Interviewer: What is the target, and where does the binder sit?

Designer: It is a YlbF family regulator from unclassified Sphingobacteriales. The binder, a nanobody, sits against a helical face, a neighbouring loop and the C-terminal tail. All structures and outcomes here are computed, not measured.

Interviewer: The target sequence is: MVLEEISELMEECNSKRQILKDYRESLQGSQKGLLKFASQNLPKDDLSDLEHFQNQFHIQLINIHDLRHDYKAYQQRLKVESQLHGGISDETLQKQKELQSQYDVLEDIIKGLNKNFAEFLQKPV

The starting nanobody, numbered sequentially rather than by an antibody scheme, is: QVQLQESGGGLVQPGGSLRLSCSASGSISDLIRIGWYRQALGKQRELVANIAIGDFLFYIDSVKGRFTISRDNAKNMVYLQMNSLKPEDTAVYFCNAVTFSSRSPNGRARYWGQGTQVTVSS

Folding the sequences together gives this model.
Amino acid sequence: MVLEEISELMEECNSKRQILKDYRESLQGSQKGLLKFASQNLPKDDLSDLEHFQNQFHIQLINIHDLRHDYKAYQQRLKVESQLHGGISDETLQKQKELQSQYDVLEDIIKGLNKNFAEFLQKPV
Amino acid sequence: QVQLQESGGGLVQPGGSLRLSCSASGSISDLIRIGWYRQALGKQRELVANIAIGDFLFYIDSVKGRFTISRDNAKNMVYLQMNSLKPEDTAVYFCNAVTFSSRSPNGRARYWGQGTQVTVSS
């Protein structure tokens, strides 16, 4: 494992953490915008949908926070191993694959949530 | 009750630009969505673009890349920047708002402005 490859892994983590930050800000905006209507006397189906989206925004914001933290911890692990051993262990490389898998799953969930929310917002009168 | 007033229509040459404005009588941040429809002579009114809760944007395919919808919540204004205009964009443009409403059967109420004419012609 050469220094240039370690730098690429660090940049990948920075990229993923930034994309997750952008998702966080988007979901926070949707959550805030929706809270205005939570106490209104709306039809039961609309209230159920509002509760679903509020719950989903809350859950996924926690998942974003946790994954951003895990990427940061992984970056620290990369830095320490590189400095102490001049290379990255197989365990650390396997951790990168685990993070990528978690990221792909979470991104698909967030994209689906945003699509469903957009459809809810566009429902005909 | 939301009252909407459009402005900014006019006559332009093909390839030209116009910016439509819509003034709302209440807070636009309280709306599910606000945006623009258009109706060409002899045709049905069609959605053009809207902006919704969370700043979700929607555009019909024929205007993507040419039109930009935006809003100013402090001024209760919605704008449609129309670039690279084509004769096919000729229509009356209507501001439209949708809100949650406990008084409506499906939980939503729709409000319209009076419309502003856009004509793209040599």

What comes of valine in place of its Ser102 and threonine in place of Asn106, both in CDR3?

Designer: A predicted gain, so this becomes the baseline, the design that new mutations build on and are compared with. Serine only grazes the target's loop, whereas valine rests against Asn41, Leu42 and Pro43. Threonine stays against the target's Val125 but lacks asparagine's hydrogen bonds to the tail backbone. Better loop packing may outweigh that, though this round cannot separate the mutations.

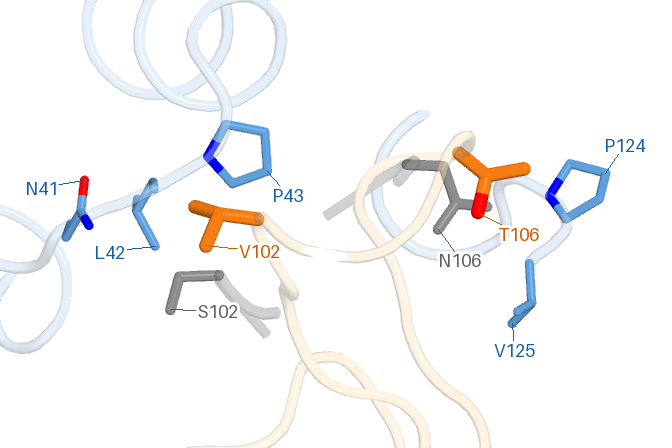
Valine in place of binder Ser102 and threonine in place of Asn106, with old side chains gray, new ones orange, and target Asn41, Leu42, Pro43, Pro124 and Val125 blue. In every panel, a dashed line is a polar contact in that particular model; the text follows the consensus of the predictions, so the two can differ.

Interviewer: And glutamine in place of Asn50 in CDR2, with tyrosine in place of Arg108 in CDR3?

Designer: Computed binding goes down sharply, and no reliable pose emerges. In the baseline, Asn50 hydrogen-bonds to the target's Gln122 and Arg108 forms a salt bridge with its Asp46. Disrupting either could be responsible.

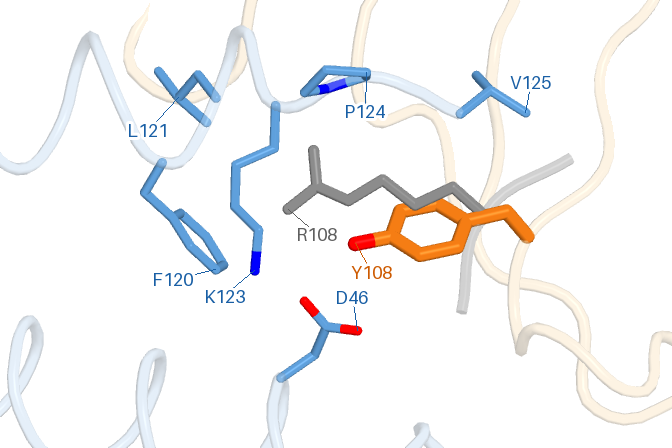
Tyrosine in place of binder Arg108, laid onto the earlier pose, with target Asp46, Lys123 and Val125.

Interviewer: What about tryptophan in place of the binder's Asn50?

Designer: It underperforms in silico. The ring lies against the target's Gln122, but the hydrogen bond is gone, suggesting that bulk is a poor substitute for a polar partner.

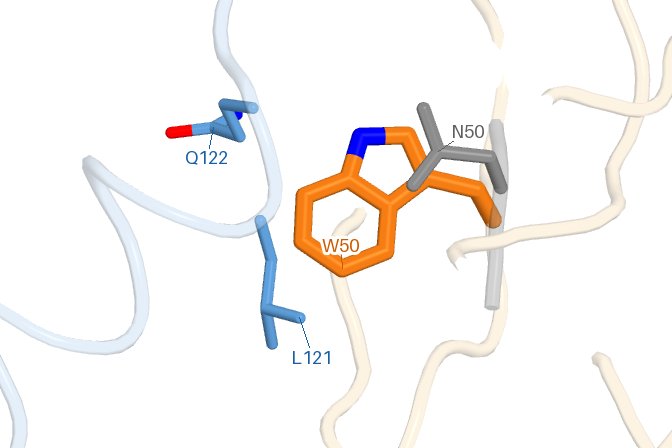
Tryptophan in place of binder Asn50, with target Leu121 and Gln122.

Interviewer: Aspartate in place of Arg33, in CDR1?

Designer: A large predicted loss, without a dependable pose. Arginine donates hydrogen bonds to the target's backbone at Leu121 and Lys123. Aspartate is short and negative, so it probably cannot serve those carbonyls.

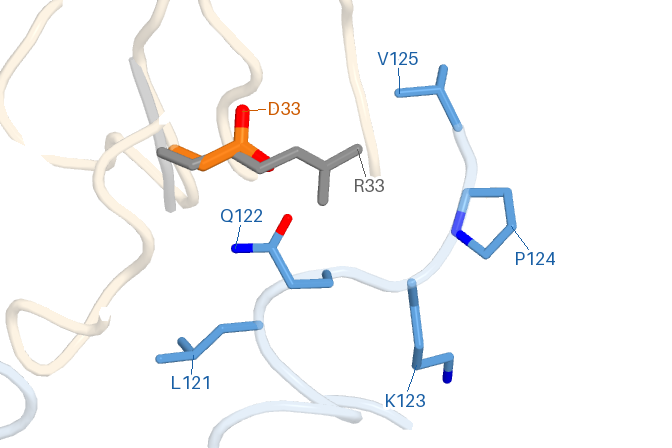
Aspartate in place of binder Arg33, laid onto the earlier pose, with target Leu121 through Val125.

Interviewer: How does leucine in place of Asp30, also in CDR1, fare?

Designer: It is predicted to boost binding and joins the baseline. Aspartate pairs with the target's Lys36 in the starting design, but by now only brushes it. Leucine packs against that lysine, plausibly using the hydrocarbon stretch beneath its charge.

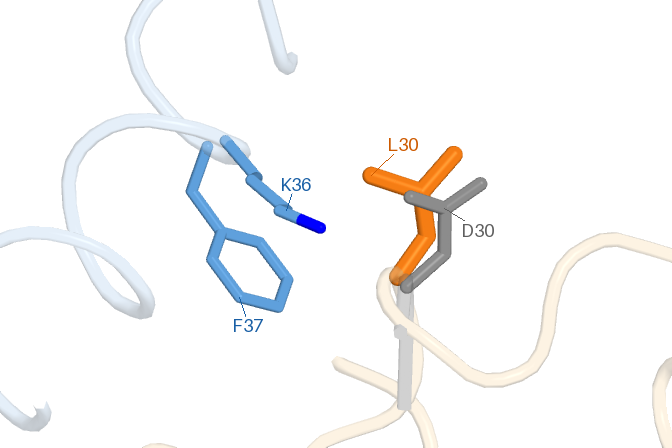
Leucine in place of binder Asp30, with target Lys36 and Phe37.

Interviewer: Glutamate in place of Gly54, in CDR2?

Designer: The predicted effect is strongly negative. Glycine skims the target's Gly29 and Ser30. Glutamate gains a salt bridge to its Lys36, but the pose shifts and CDR1 loses packing on Lys36 and Leu121. There may be too little room here for a side chain.

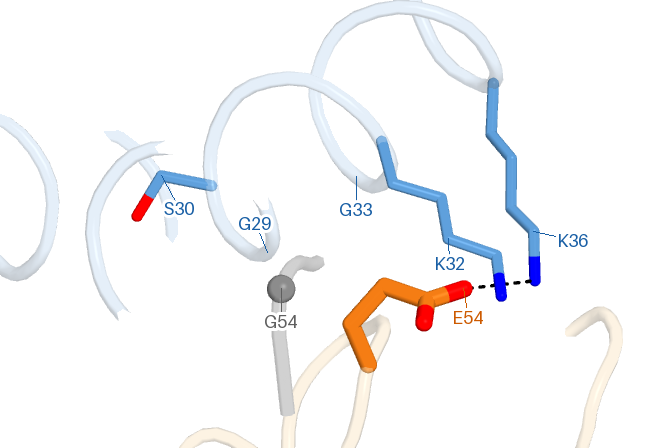
Glutamate in place of binder Gly54, with target Gly29, Ser30, Lys32, Gly33 and Lys36.

Interviewer: What does valine in place of Phe100 do in CDR3?

Designer: Computed binding goes down. Valine keeps the target's Phe37, Leu42 and Pro43 but no longer reaches Asp46, Leu50 or Phe120. This mostly hydrophobic patch seems to need the larger side chain.

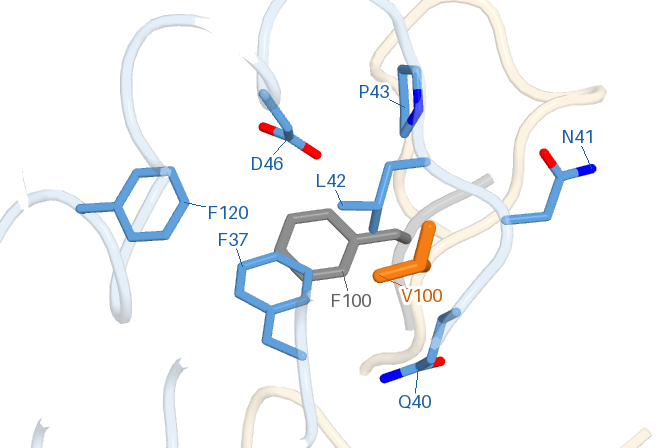
Valine in place of binder Phe100, with target Phe37, Leu42, Pro43, Asp46 and Phe120.

Interviewer: And tyrosine in place of the binder's Arg33?

Designer: It is predicted to diminish binding. Tyrosine leans on the target's Leu121 and Gln122 without arginine's backbone hydrogen bonds. That packing may explain why it costs less than aspartate.

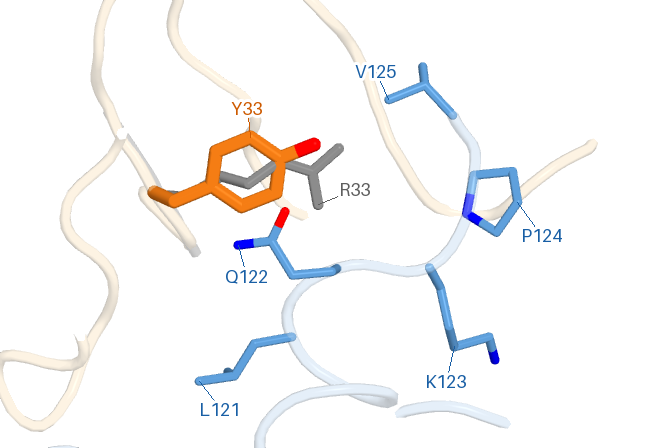
Tyrosine in place of binder Arg33, with target Leu121 through Val125.

Interviewer: Alanine in place of Gly107, in CDR3?

Designer: That brings a large predicted loss. Glycine hardly meets the target's Pro43 and Asp46. Alanine presses on Pro43, while the binder's Val102 loses its hold on target Asn41 and Pro43. The methyl may crowd the site or restrict how CDR3 bends.

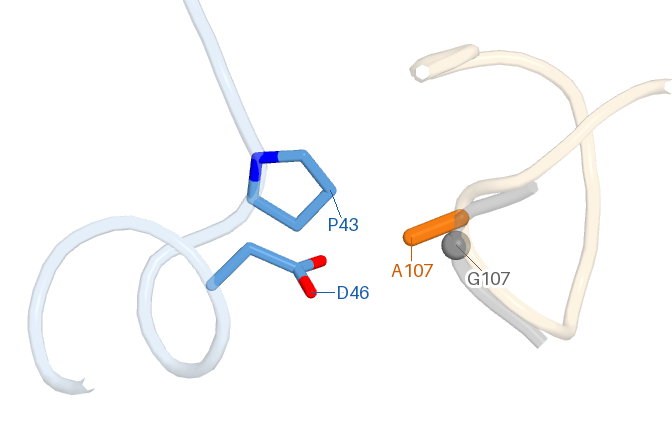
Alanine in place of binder Gly107, with target Pro43 and Asp46.

Interviewer: Staying in CDR3, what of glutamine in place of Val98 and aspartate in place of Val102?

Designer: The pair underperforms badly in silico, with no trustworthy pose. In the baseline, Val98 touches the target's Val125 and Val102 its loop. Polar groups probably suit those surfaces poorly, but neither mutation can be singled out.

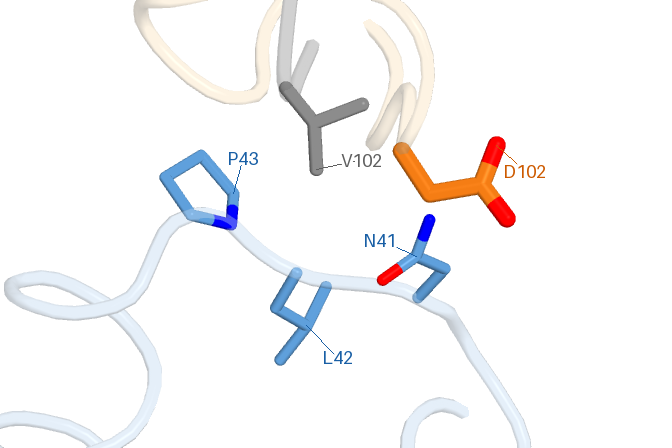
Aspartate in place of binder Val102, laid onto the earlier pose, with target Asn41, Leu42 and Pro43.

Interviewer: Lysine in place of Phe58, in CDR2?

Designer: The predicted effect is positive, and lysine enters the baseline. Phenylalanine scarcely reaches the target's Gln122, whereas lysine lies against it. A flexible chain with a polar tip may fit better beside glutamine.

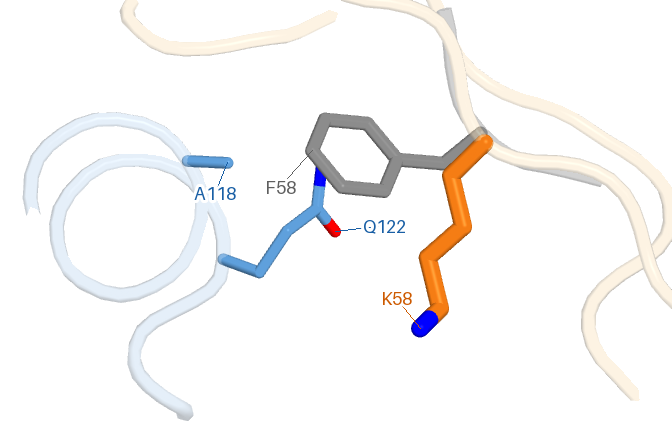
Lysine in place of binder Phe58, with target Ala118 and Gln122.

Interviewer: How about isoleucine in place of Leu57 in CDR2, with serine in place of Val102 in CDR3?

Designer: Computed binding goes down steeply. Neither residue at 57 makes steady contact with the target, while serine gives up valine's loop packing and just grazes target Pro43. That points toward position 102, though an indirect effect of isoleucine remains possible.

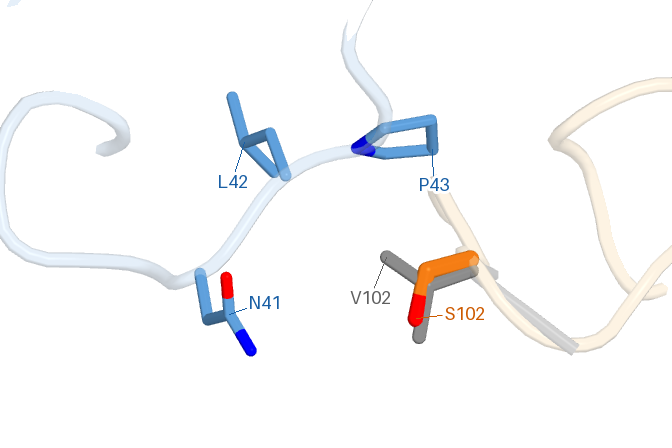
Serine in place of binder Val102, with target Asn41, Leu42 and Pro43.

Interviewer: Aspartate in place of Ser29 in CDR1, plus isoleucine in place of Phe56 in CDR2?

Designer: Predicted binding is essentially unchanged, so the baseline stands. Aspartate loosens serine's contact with the target's Lys36. Isoleucine keeps target Phe117 and Leu121 but drops Asn114 and Ala118. The contacts don't explain why this costs so little.

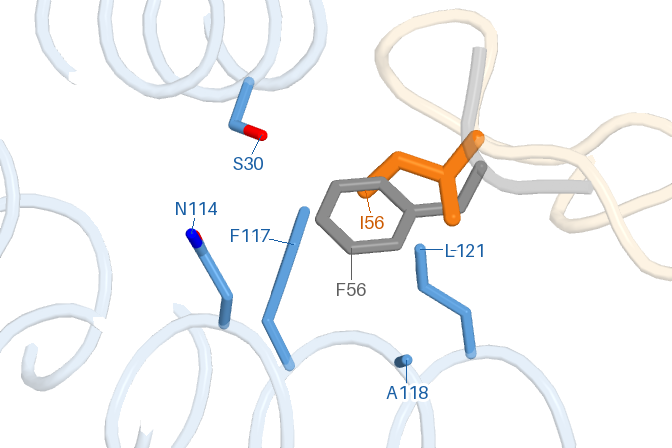
Isoleucine in place of binder Phe56, with target Asn114, Phe117, Ala118 and Leu121.

Interviewer: What happens with aspartate in place of the binder's Leu30?

Designer: A predicted loss. Packing on the target's Lys36 gives way to glancing contact with Phe37 and Gln40, which supports the earlier round's case for leucine.

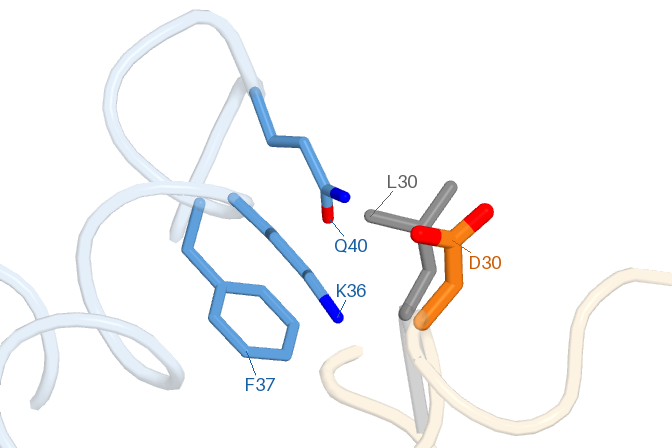
Aspartate in place of binder Leu30, with target Lys36, Phe37 and Gln40.

Interviewer: Threonine in place of Ile34, in CDR1?

Designer: The predicted effect is about neutral, and the mutation is not kept. Neither side chain steadily touches the target, although nearby CDR1 contacts rearrange around the target's Lys36 and Gln40.

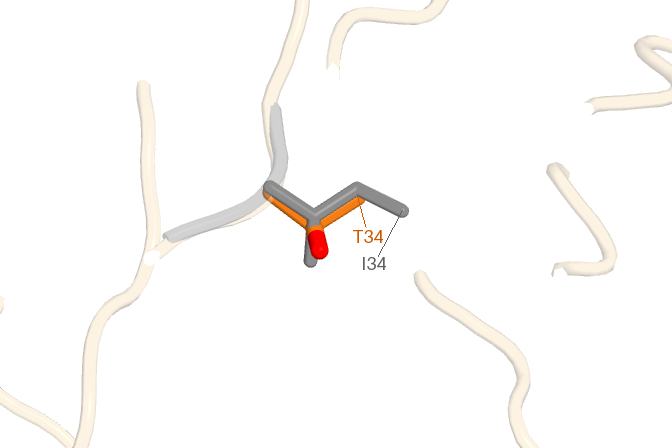
Threonine in place of binder Ile34, with no target residue close enough to draw.

Interviewer: And isoleucine in place of the binder's Arg108?

Designer: It is predicted to diminish binding greatly, leaving the pose uncertain. Arginine lies along the target's Lys123 and Val125 and pairs with Asp46. Isoleucine cannot make that salt bridge, which apparently matters more than any repulsion from Lys123.

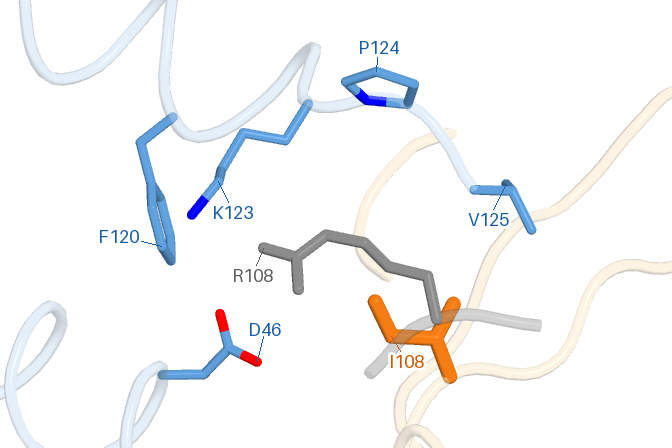
Isoleucine in place of binder Arg108, laid onto the earlier pose, with target Asp46, Lys123 and Val125.

Interviewer: Which design comes out best overall?

Designer: The one carrying Leu30, Lys58, Val102 and Thr106. It far outperforms the start in silico, with a confidently modelled interface. Its sequence is: QVQLQESGGGLVQPGGSLRLSCSASGSISLLIRIGWYRQALGKQRELVANIAIGDFLKYIDSVKGRFTISRDNAKNMVYLQMNSLKPEDTAVYFCNAVTFSVRSPTGRARYWGQGTQVTVSS

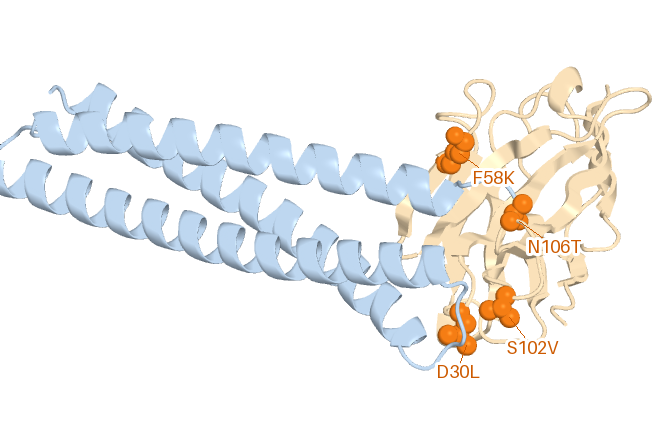
The final complex, with the target pale blue, the binder pale orange and side chains that differ from the start as orange spheres.

Interviewer: So what does this target want from a binder?

Designer: The predictions favor a hydrophobic centre with specific polar anchors. The binder's Phe100 supplies a large ring against the target's Phe37, Leu42, Leu50 and Phe120. Binder Ile53 and Phe56 cover the helices, though the former is untested and the latter tolerates isoleucine in a paired mutation. The anchors are Arg33 for the target's backbone near the tail, Asn50 for its Gln122 and Arg108 for its Asp46.

Around them, the predictions favor leucine at binder position 30, lysine at 58, and valine at 102 alongside threonine at 106. They disfavor replacing the anchors, shrinking Phe100, adding side chains at Gly54 or Gly107 and, judging from paired mutations only, putting polar residues at 102.